The surface that this nanobody covers on its target, an IclR helix-turn-helix domain protein, has two chemical characters. A loop near the N-terminus is crowded with acidic side chains, and beside it lies a largely nonpolar patch of leucines, isoleucines and alanines, contributed mostly by helices. All the complexes described here are predicted structures, and every effect on binding is inferred from a computed assessment of the interface, not from measurement.

Target sequence: MDDEIDPALIAILAQLWRAAQETPGRAWSLAKLSKQSGVPMSSLRRHLTALSDAALLDPANSGNADESRENAANTPTAALSEAGRELCAQLFAQAPPEIDQS

Starting nanobody: QVQLVESGGSLVQPGGSLRLSCAASGRTAPILGMGWFRQAPGKEREFVAAINFLQDTTNYADSAKGRFTLSRDNTKNTVYLQMNSLKPDDTAVYYCAAQTRLGSTFREEDYDYWGQGTQVTVSS

Predicted complex (target, then binder):
Amino acid sequence: MDDEIDPALIAILAQLWRAAQETPGRAWSLAKLSKQSGVPMSSLRRHLTALSDAALLDPANSGNADESRENAANTPTAALSEAGRELCAQLFAQAPPEIDQS
Amino acid sequence: QVQLVESGGSLVQPGGSLRLSCAASGRTAPILGMGWFRQAPGKEREFVAAINFLQDTTNYADSAKGRFTLSRDNTKNTVYLQMNSLKPDDTAVYYCAAQTRLGSTFREEDYDYWGQGTQVTVSS
């Protein structure tokens, strides 16, 4: 059975996790997340929608999920919810990932 | 807390079809995947089918491939197991299960919440 986690999803979660640690309280733009993760915008939006549907993104910062685009004057951003931070802590070992070289 | 409610279990004739439903409610934890397991009398519980909600991928046990189809209703947090060409060997209690952490969809130890089961009986 093929049950491997998509590398793009891991890359996106890593950048959302990094943002939560480096700039608490400040969500990153989708453009920054796309650039930092190396994931194209269309794939990023699909993954963010899935993460938002699973309640892993902050409702106020869920990218182009249904609610965030109702105020189109704002730059779209995404950030982890409390549950999303718990998932990332588990994924990237029992402690937040160490930024070894960068 | 997640509560899982299965429905649709019934007595059917061999060759018949049946659709099982599992609805998730009471969510205080995110649901990352849902699946179906079954247990026949005197046997160990075995994997049938599961869907990973984050990657939108579906996996089936060999015994289910070609006959069973797992699908999802995004608006209701509900999964459906359409079972076609049913055989007496498919007789079992079918359990819905949910993952709230990433893991293997085919291993029952990676599922945190379980329904109470619904009986499927395939007999003349």

Residues are numbered sequentially along each chain, not by an antibody scheme. At the outset, the nanobody's CDR1 and CDR2 lie mainly over the nonpolar patch, while CDR3 reaches from the target's Leu87 and Leu91 to its Asp3. Each mutant is made from the working design, the best so far, and compared with it. Substitutions are always in the binder.

Leu102Tyr, in CDR3, scores below the starting design. The leucine rests against the target's Ile5, Leu87 and Leu91, whereas the tyrosine mutant cannot be placed on the target with confidence. A rigid ring with a polar tip probably fits poorly among these aliphatic side chains, and leucine stays.

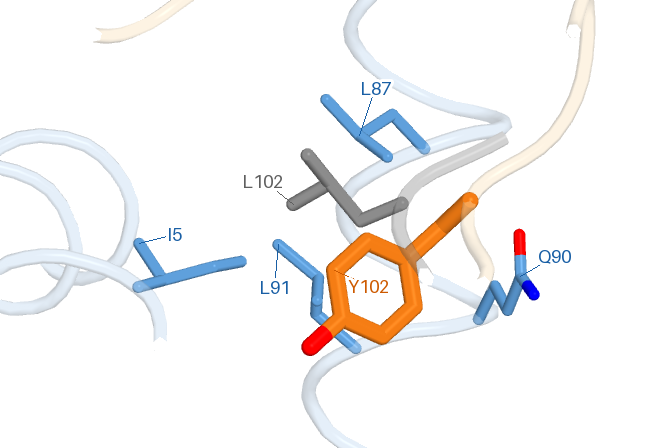
Leu102Tyr near the target's Ile5, Leu87 and Leu91, with the old side chain gray, the new one orange and target residues blue. Dashes in these pictures mark polar contacts in a single prediction; a bond that most other predictions lack is treated as absent in the text.

Leu32Met + Arg101Ser + Ser104Tyr underperforms in silico. In the working design, Leu32 of CDR1 meets the target's Leu56 and Leu87, while in CDR3 Arg101 lies against its Gln90 and Ser104 hydrogen-bonds to its Asp3. The mutant has no reliable binding geometry, so the loss cannot be traced to any one substitution, and none is kept.

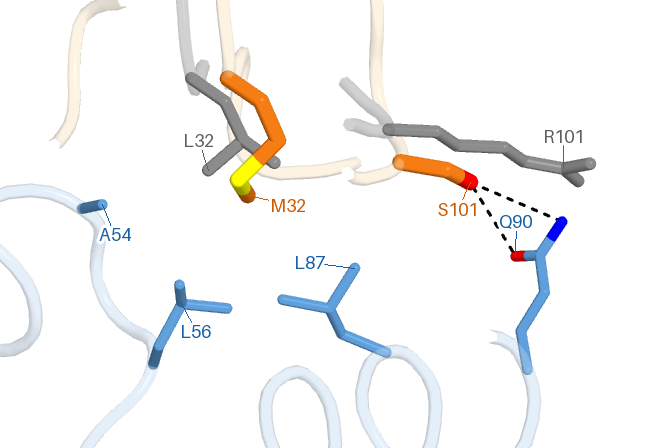
Leu32Met and Arg101Ser with the target's Leu56, Leu87 and Gln90.

Phe106Lys, in CDR3, is expected to enhance affinity greatly. The phenylalanine touches the target's Met1 and Asp3, and the lysine keeps only the Asp3 contact. Elsewhere, the binder's Gln55 gains a hydrogen bond to the backbone of target Asp6. A positive side chain plausibly suits this acidic stretch better than an aromatic ring, although no salt bridge appears in this model. The mutant becomes the working design.

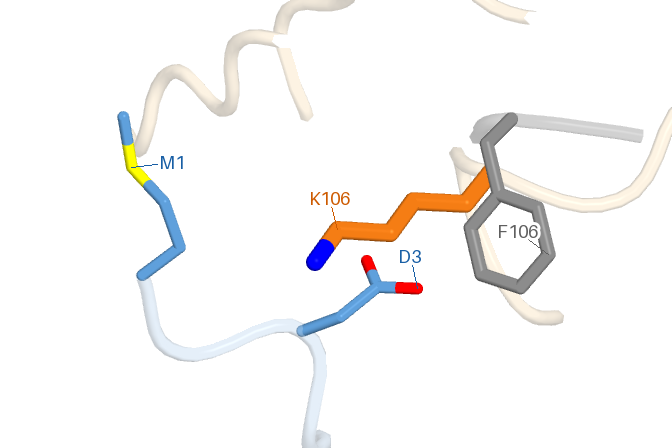
Phe106Lys beside the target's Met1 and Asp3.

Pro30Ala + Thr58Val + Asn59Asp scores far below the working design. Pro30 of CDR1 sits against the target's Leu56 and Ala83. In CDR2, Thr58 has no consistent partner and Asn59 only grazes target Asp3. The mutant's placement is uncertain. Losing the proline ring or bringing a carboxylate near the acidic loop could each be costly, and the set is discarded.

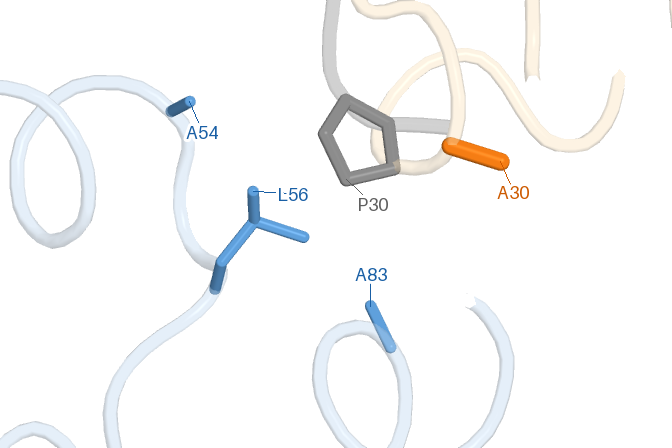
Pro30Ala with the target's Ala54, Leu56 and Ala83.

Ser104Thr scores level with the working design. Serine's hydrogen bond to target Asp3 gives way to simple packing. The binder's Asn59 also settles against Asp3, while its Gln55 loses contact with target Leu9. Either these shifts offset one another or the hydrogen bond contributes little, and serine remains.

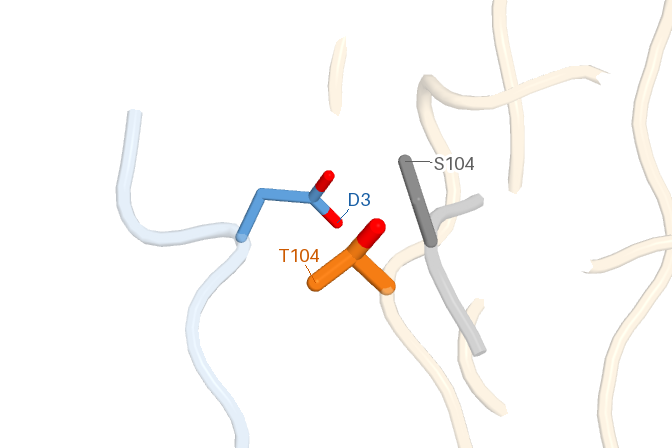
Ser104Thr next to the target's Asp3.

Leu32Val + Arg101Lys + Ser104Arg outperforms the working design in silico. Val32 only brushes the target's Leu56 and Leu87, where leucine lay against Leu87, and Lys101 meets target Gln90 more fully than the arginine does at this stage. Arg104 gives up the serine's hydrogen bond and skims the target's Asp3 and Glu4.

The clearer gains are at unchanged binder positions: Asn59 hydrogen-bonds to target Asp3, Leu102 reaches Leu9, and Lys106 forms a salt bridge with Asp2. The benefit may come from a resettling of the loops, with no single substitution demonstrably responsible. All three are carried forward.

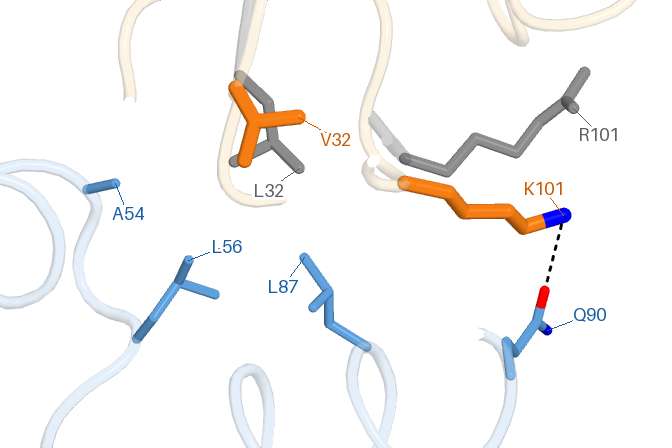
Leu32Val and Arg101Lys with the target's Leu56, Leu87 and Gln90.

Pro30Leu + Phe53Tyr + Leu54Ile is expected to reduce affinity sharply. Besides replacing the proline over the target's Leu56 and Ala83, it alters CDR2, where Phe53 lightly touches target Ala50 and Leu54 nestles among Leu9, Leu51 and Leu56. No dependable complex emerges. Even isoleucine could disturb such a site, since it branches closer to the backbone, but the three effects cannot be separated. The working design stands.

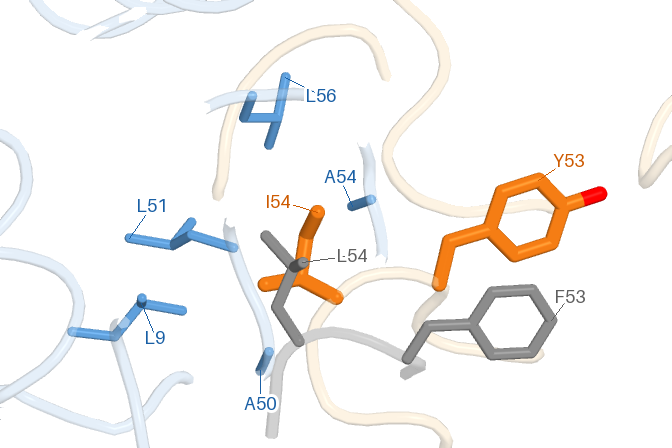
Leu54Ile and Phe53Tyr with the target's Leu9, Ala50, Leu51 and Leu56.

Gly103Leu, in CDR3, underperforms by a wide margin in silico. Glycine makes only glancing contact with target Ile5, and leucine packs against it, so the contacts do not explain the loss. The loop may need a backbone conformation that glycine adopts more easily, and glycine is retained.

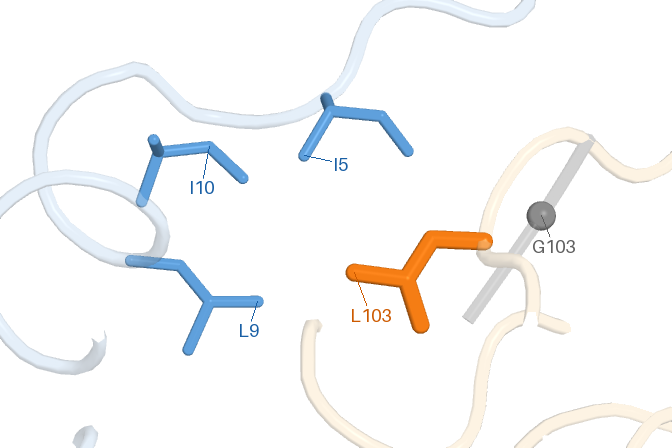
Gly103Leu near the target's Ile5, Leu9 and Ile10.

Pro30Leu + Gln55Arg + Lys106Arg scores far below the working design and is dropped. Along with the proline's nonpolar contacts, it puts two polar anchors at risk. Gln55 of CDR2 hydrogen-bonds to the backbone of the target's Glu4 and Asp6 while lying against Ile5, Asp6 and Leu9, and Lys106 holds its Asp2 and Asp3. The mutant's orientation is unresolved, but added positive charge evidently does not guarantee a better result on this acidic surface.

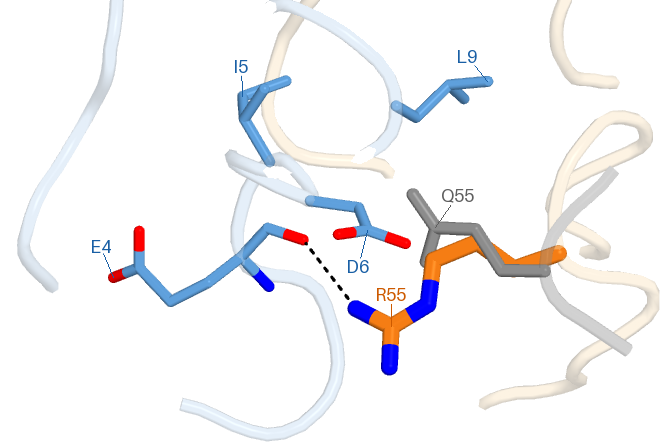
Gln55Arg with the target's Glu4, Ile5, Asp6 and Leu9.

For Val32Ile + Phe53Leu + Lys106Tyr, affinity is expected to fall steeply. The binder's Val32 and Phe53 touch the nonpolar patch only lightly, whereas Lys106 is paired with target Asp2, a salt bridge that tyrosine cannot make. That loss is a plausible cause, though with three changes and no trustworthy model it remains an inference. None is adopted.

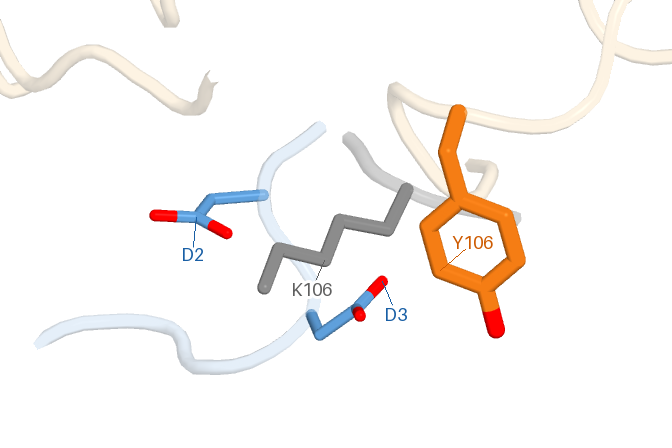
Lys106Tyr beside the target's Asp2 and Asp3.

Arg104Tyr + Thr105Lys + Arg107Asn, all in CDR3, scores above the working design. Tyr104 lies against the target's Asp3 and Ile5, where arginine only skimmed the loop. Lys105 preserves the backbone hydrogen bond to Asp3 and replaces threonine's side-chain hydrogen bond with a salt bridge. Asn107, like the arginine, hardly meets Asp3.

The binder's Gln55 loses its contact with target Leu9, and Asn59 its hydrogen bond to Asp3, but closer packing and a well-placed charge seem to outweigh these costs. All three substitutions join the working design. Tyr104 also appeared in an earlier, weaker mutant, so its companions and background evidently matter.

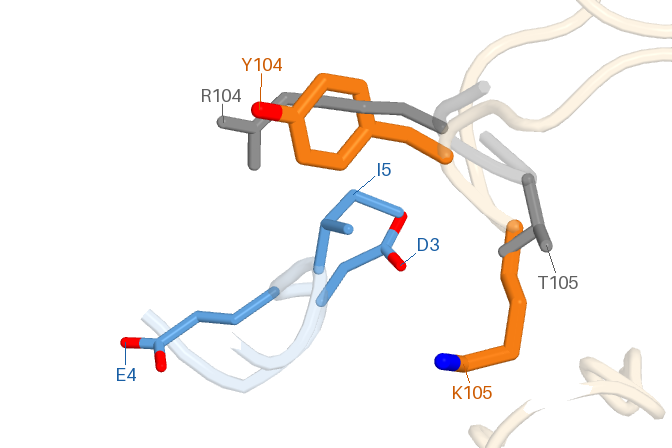
Arg104Tyr and Thr105Lys with the target's Asp3, Glu4 and Ile5.

Leu54Tyr + Lys101Arg + Gly103Leu underperforms severely in silico and is set aside. The original residues meet the target's leucine cluster, Gln90 and Ile5, respectively, and the mutant finds no convincing position. Gly103Leu was already damaging alone and may be sufficient here, although tyrosine could also be too bulky for the space among the target's Leu9, Leu51 and Leu56.

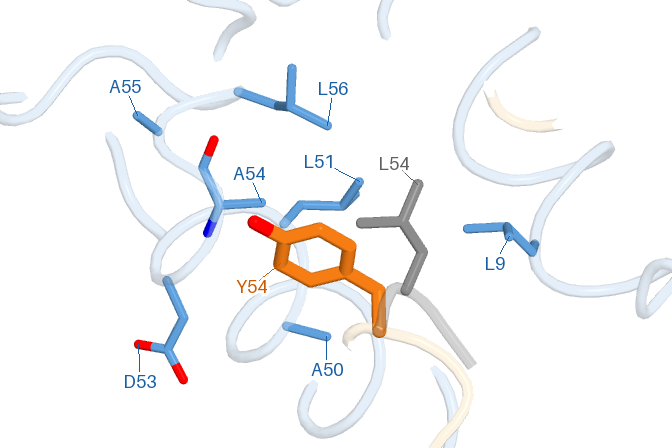
Leu54Tyr, with the mutant laid onto the earlier design's pose, near the target's Leu9, Leu51 and Leu56.

Arg27Gln + Thr100Asp + Gly103Tyr is expected to reduce affinity greatly. Arg27 of CDR1 has no regular target contact, and in CDR3 Thr100 and Gly103 merely graze the target's Leu87 and Ile5. The mutant cannot be modelled in place with any assurance. A large side chain at 103 is again suspect, as is the shift toward negative charge facing an acidic target. The working design is unchanged.

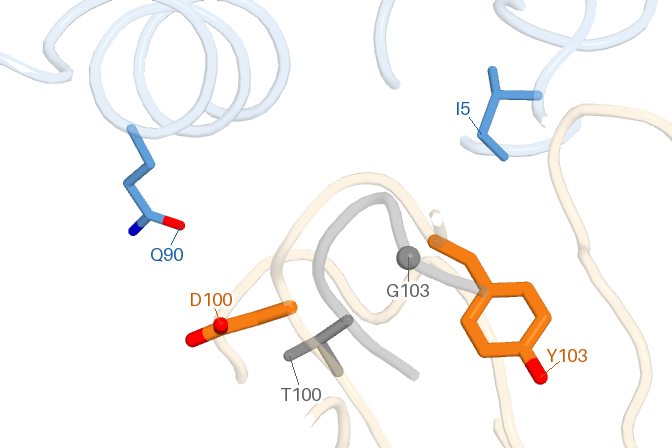
Gly103Tyr and Thr100Asp with the target's Ile5 and Gln90.

Lys101Arg alone is expected to leave affinity about the same. Both long, basic side chains rest against target Gln90, which seems not to distinguish between them. This suggests that the same substitution contributed little to the loss seen with Leu54Tyr and Gly103Leu. Lysine stays.

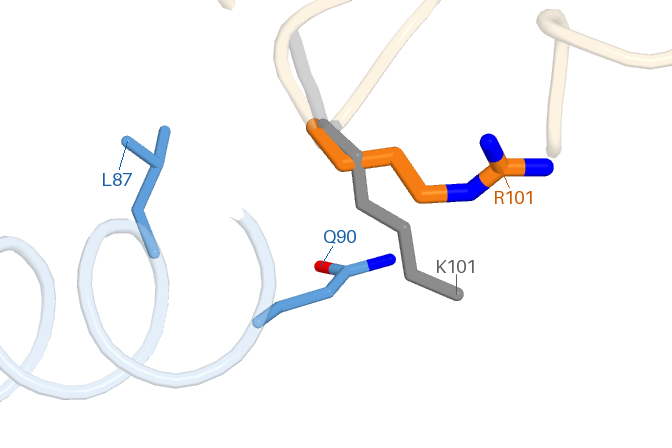
Lys101Arg with the target's Leu87 and Gln90.

Tyr104Lys scores below the working design. The ring's packing against the target's Asp3 and Ile5 dwindles to a faint contact with Asp3. In addition, the binder's Leu102 loses target Leu9, and Lys105 loses its salt bridge. Tyrosine, which is kept, appears to offer a broad surface that also steadies its neighbors, something another positive charge does not replace.

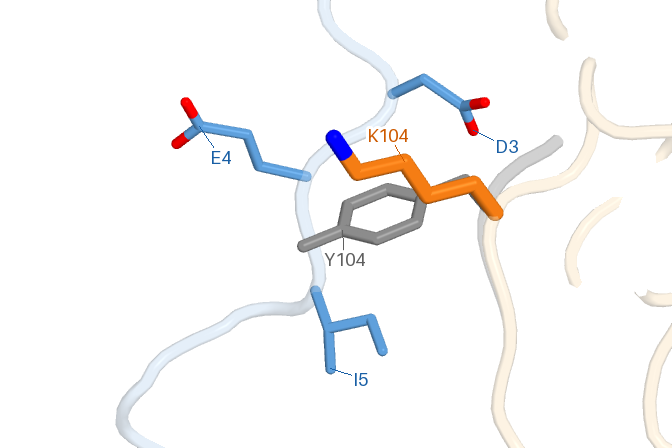
Tyr104Lys with the target's Asp3, Glu4 and Ile5.

With Val32Ala, the design underperforms heavily in silico. Valine only brushes the target's Leu56 and Leu87, yet the alanine mutant has no well-defined placement. Such light contacts hardly account for so large an effect. Valine may instead help support the binding loops, and it is retained.

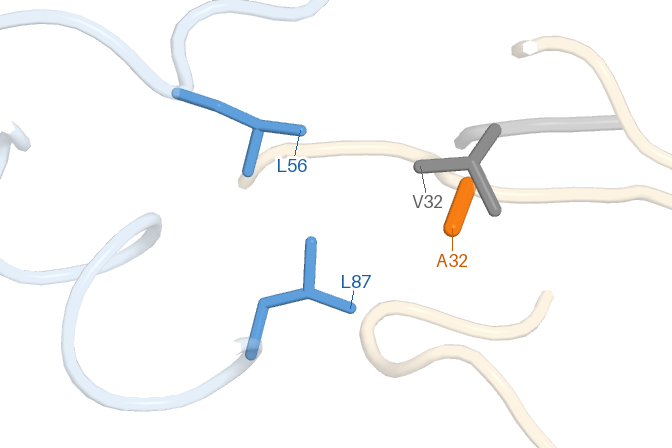
Val32Ala near the target's Leu56 and Leu87.

Gln55Gly + Lys105Thr + Lys106Arg is expected to reduce affinity substantially. Glycine forfeits the glutamine's packing and its hydrogen bonds to the backbone of the target's Glu4 and Asp6. Thr105 and Arg106 keep their backbone hydrogen bonds to target Asp3, and the threonine side chain adds one, but the salt bridges to Asp3 and Asp2 vanish. The binder's Asn59 releases the Asp2 backbone, while Leu102 trades target Leu9 for Leu87. This broad loosening of the grip on the acidic loop probably explains the loss, and the set is rejected.

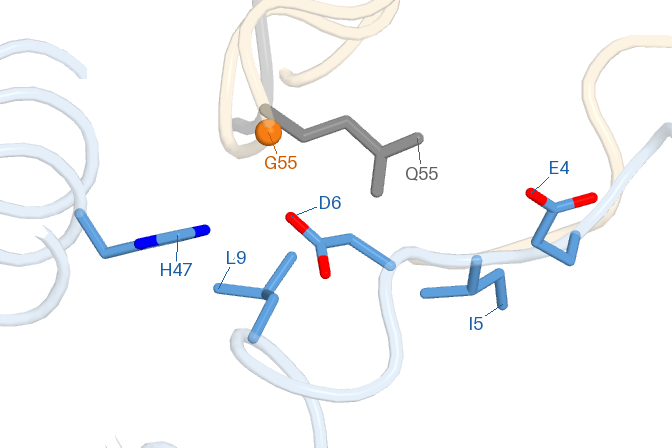
Gln55Gly with the target's Glu4, Ile5, Asp6 and Leu9.

Leu54Met scores far below the working design. Methionine keeps the contacts with the target's Leu9, Leu51 and Leu56 and extends to Leu13 and Leu87, while the neighboring Gln55 exchanges packing against target Asp6 for Leu9. The wider reach gives no obvious reason for the loss. A longer, more flexible chain may fit less snugly or displace CDR2, and leucine stays.

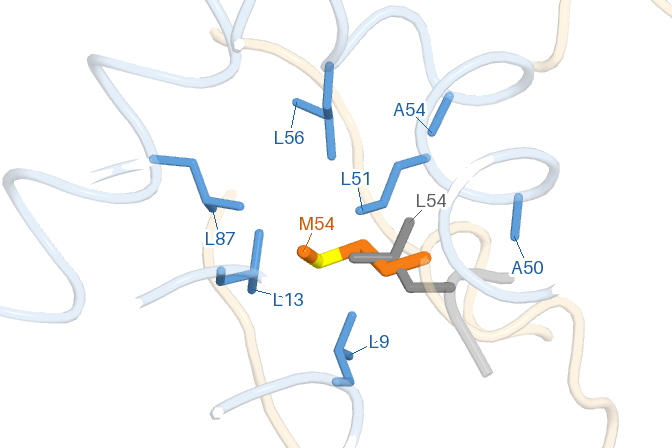
Leu54Met among the target's Leu9, Leu13, Leu51, Leu56 and Leu87.

The best design overall is therefore Leu32Val + Arg101Lys + Ser104Tyr + Thr105Lys + Phe106Lys + Arg107Asn, relative to the start. It scores far above the starting nanobody, and its interface is predicted with confidence.

Final nanobody: QVQLVESGGSLVQPGGSLRLSCAASGRTAPIVGMGWFRQAPGKEREFVAAINFLQDTTNYADSAKGRFTLSRDNTKNTVYLQMNSLKPDDTAVYYCAAQTKLGYKKNEEDYDYWGQGTQVTVSS

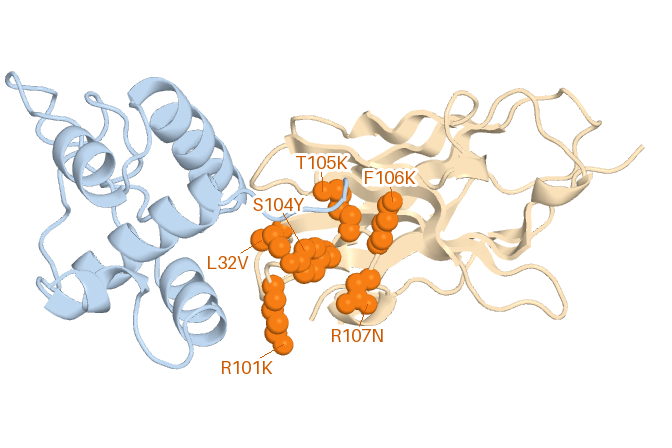
The whole final complex, with the target pale blue, the binder pale orange and the side chains that differ from the start as orange spheres.

On this target, the predictions favor a binder that grips the acidic loop with precisely placed polar groups. Lysines at binder positions 105 and 106 pair with the target's Asp3 and Asp2, and their backbones also hydrogen-bond to Asp3. Gln55 binds the backbone of target Glu4 and Asp6, and Asn59 hydrogen-bonds to Asp2. Position 104 does better with a tyrosine ring against target Asp3 and Ile5 than with a further lysine.

Over the nonpolar patch, the models prefer leucine at binder position 54, among the target's Leu9, Leu51 and Leu56, and at 102, against its Ile5, Leu9 and Leu91. Pro30 covers target Leu56 and Ala83, though it is never varied alone, and position 101 accepts lysine or arginine beside target Gln90. The changes to avoid, by these predictions, are a bulky side chain at 103, alanine at 32, methionine at 54, tyrosine at 102, and combinations that strip the polar anchors from the acidic loop. Fit appears to matter more than added contact, and even a residue that scarcely meets the target may be needed to hold the others in place.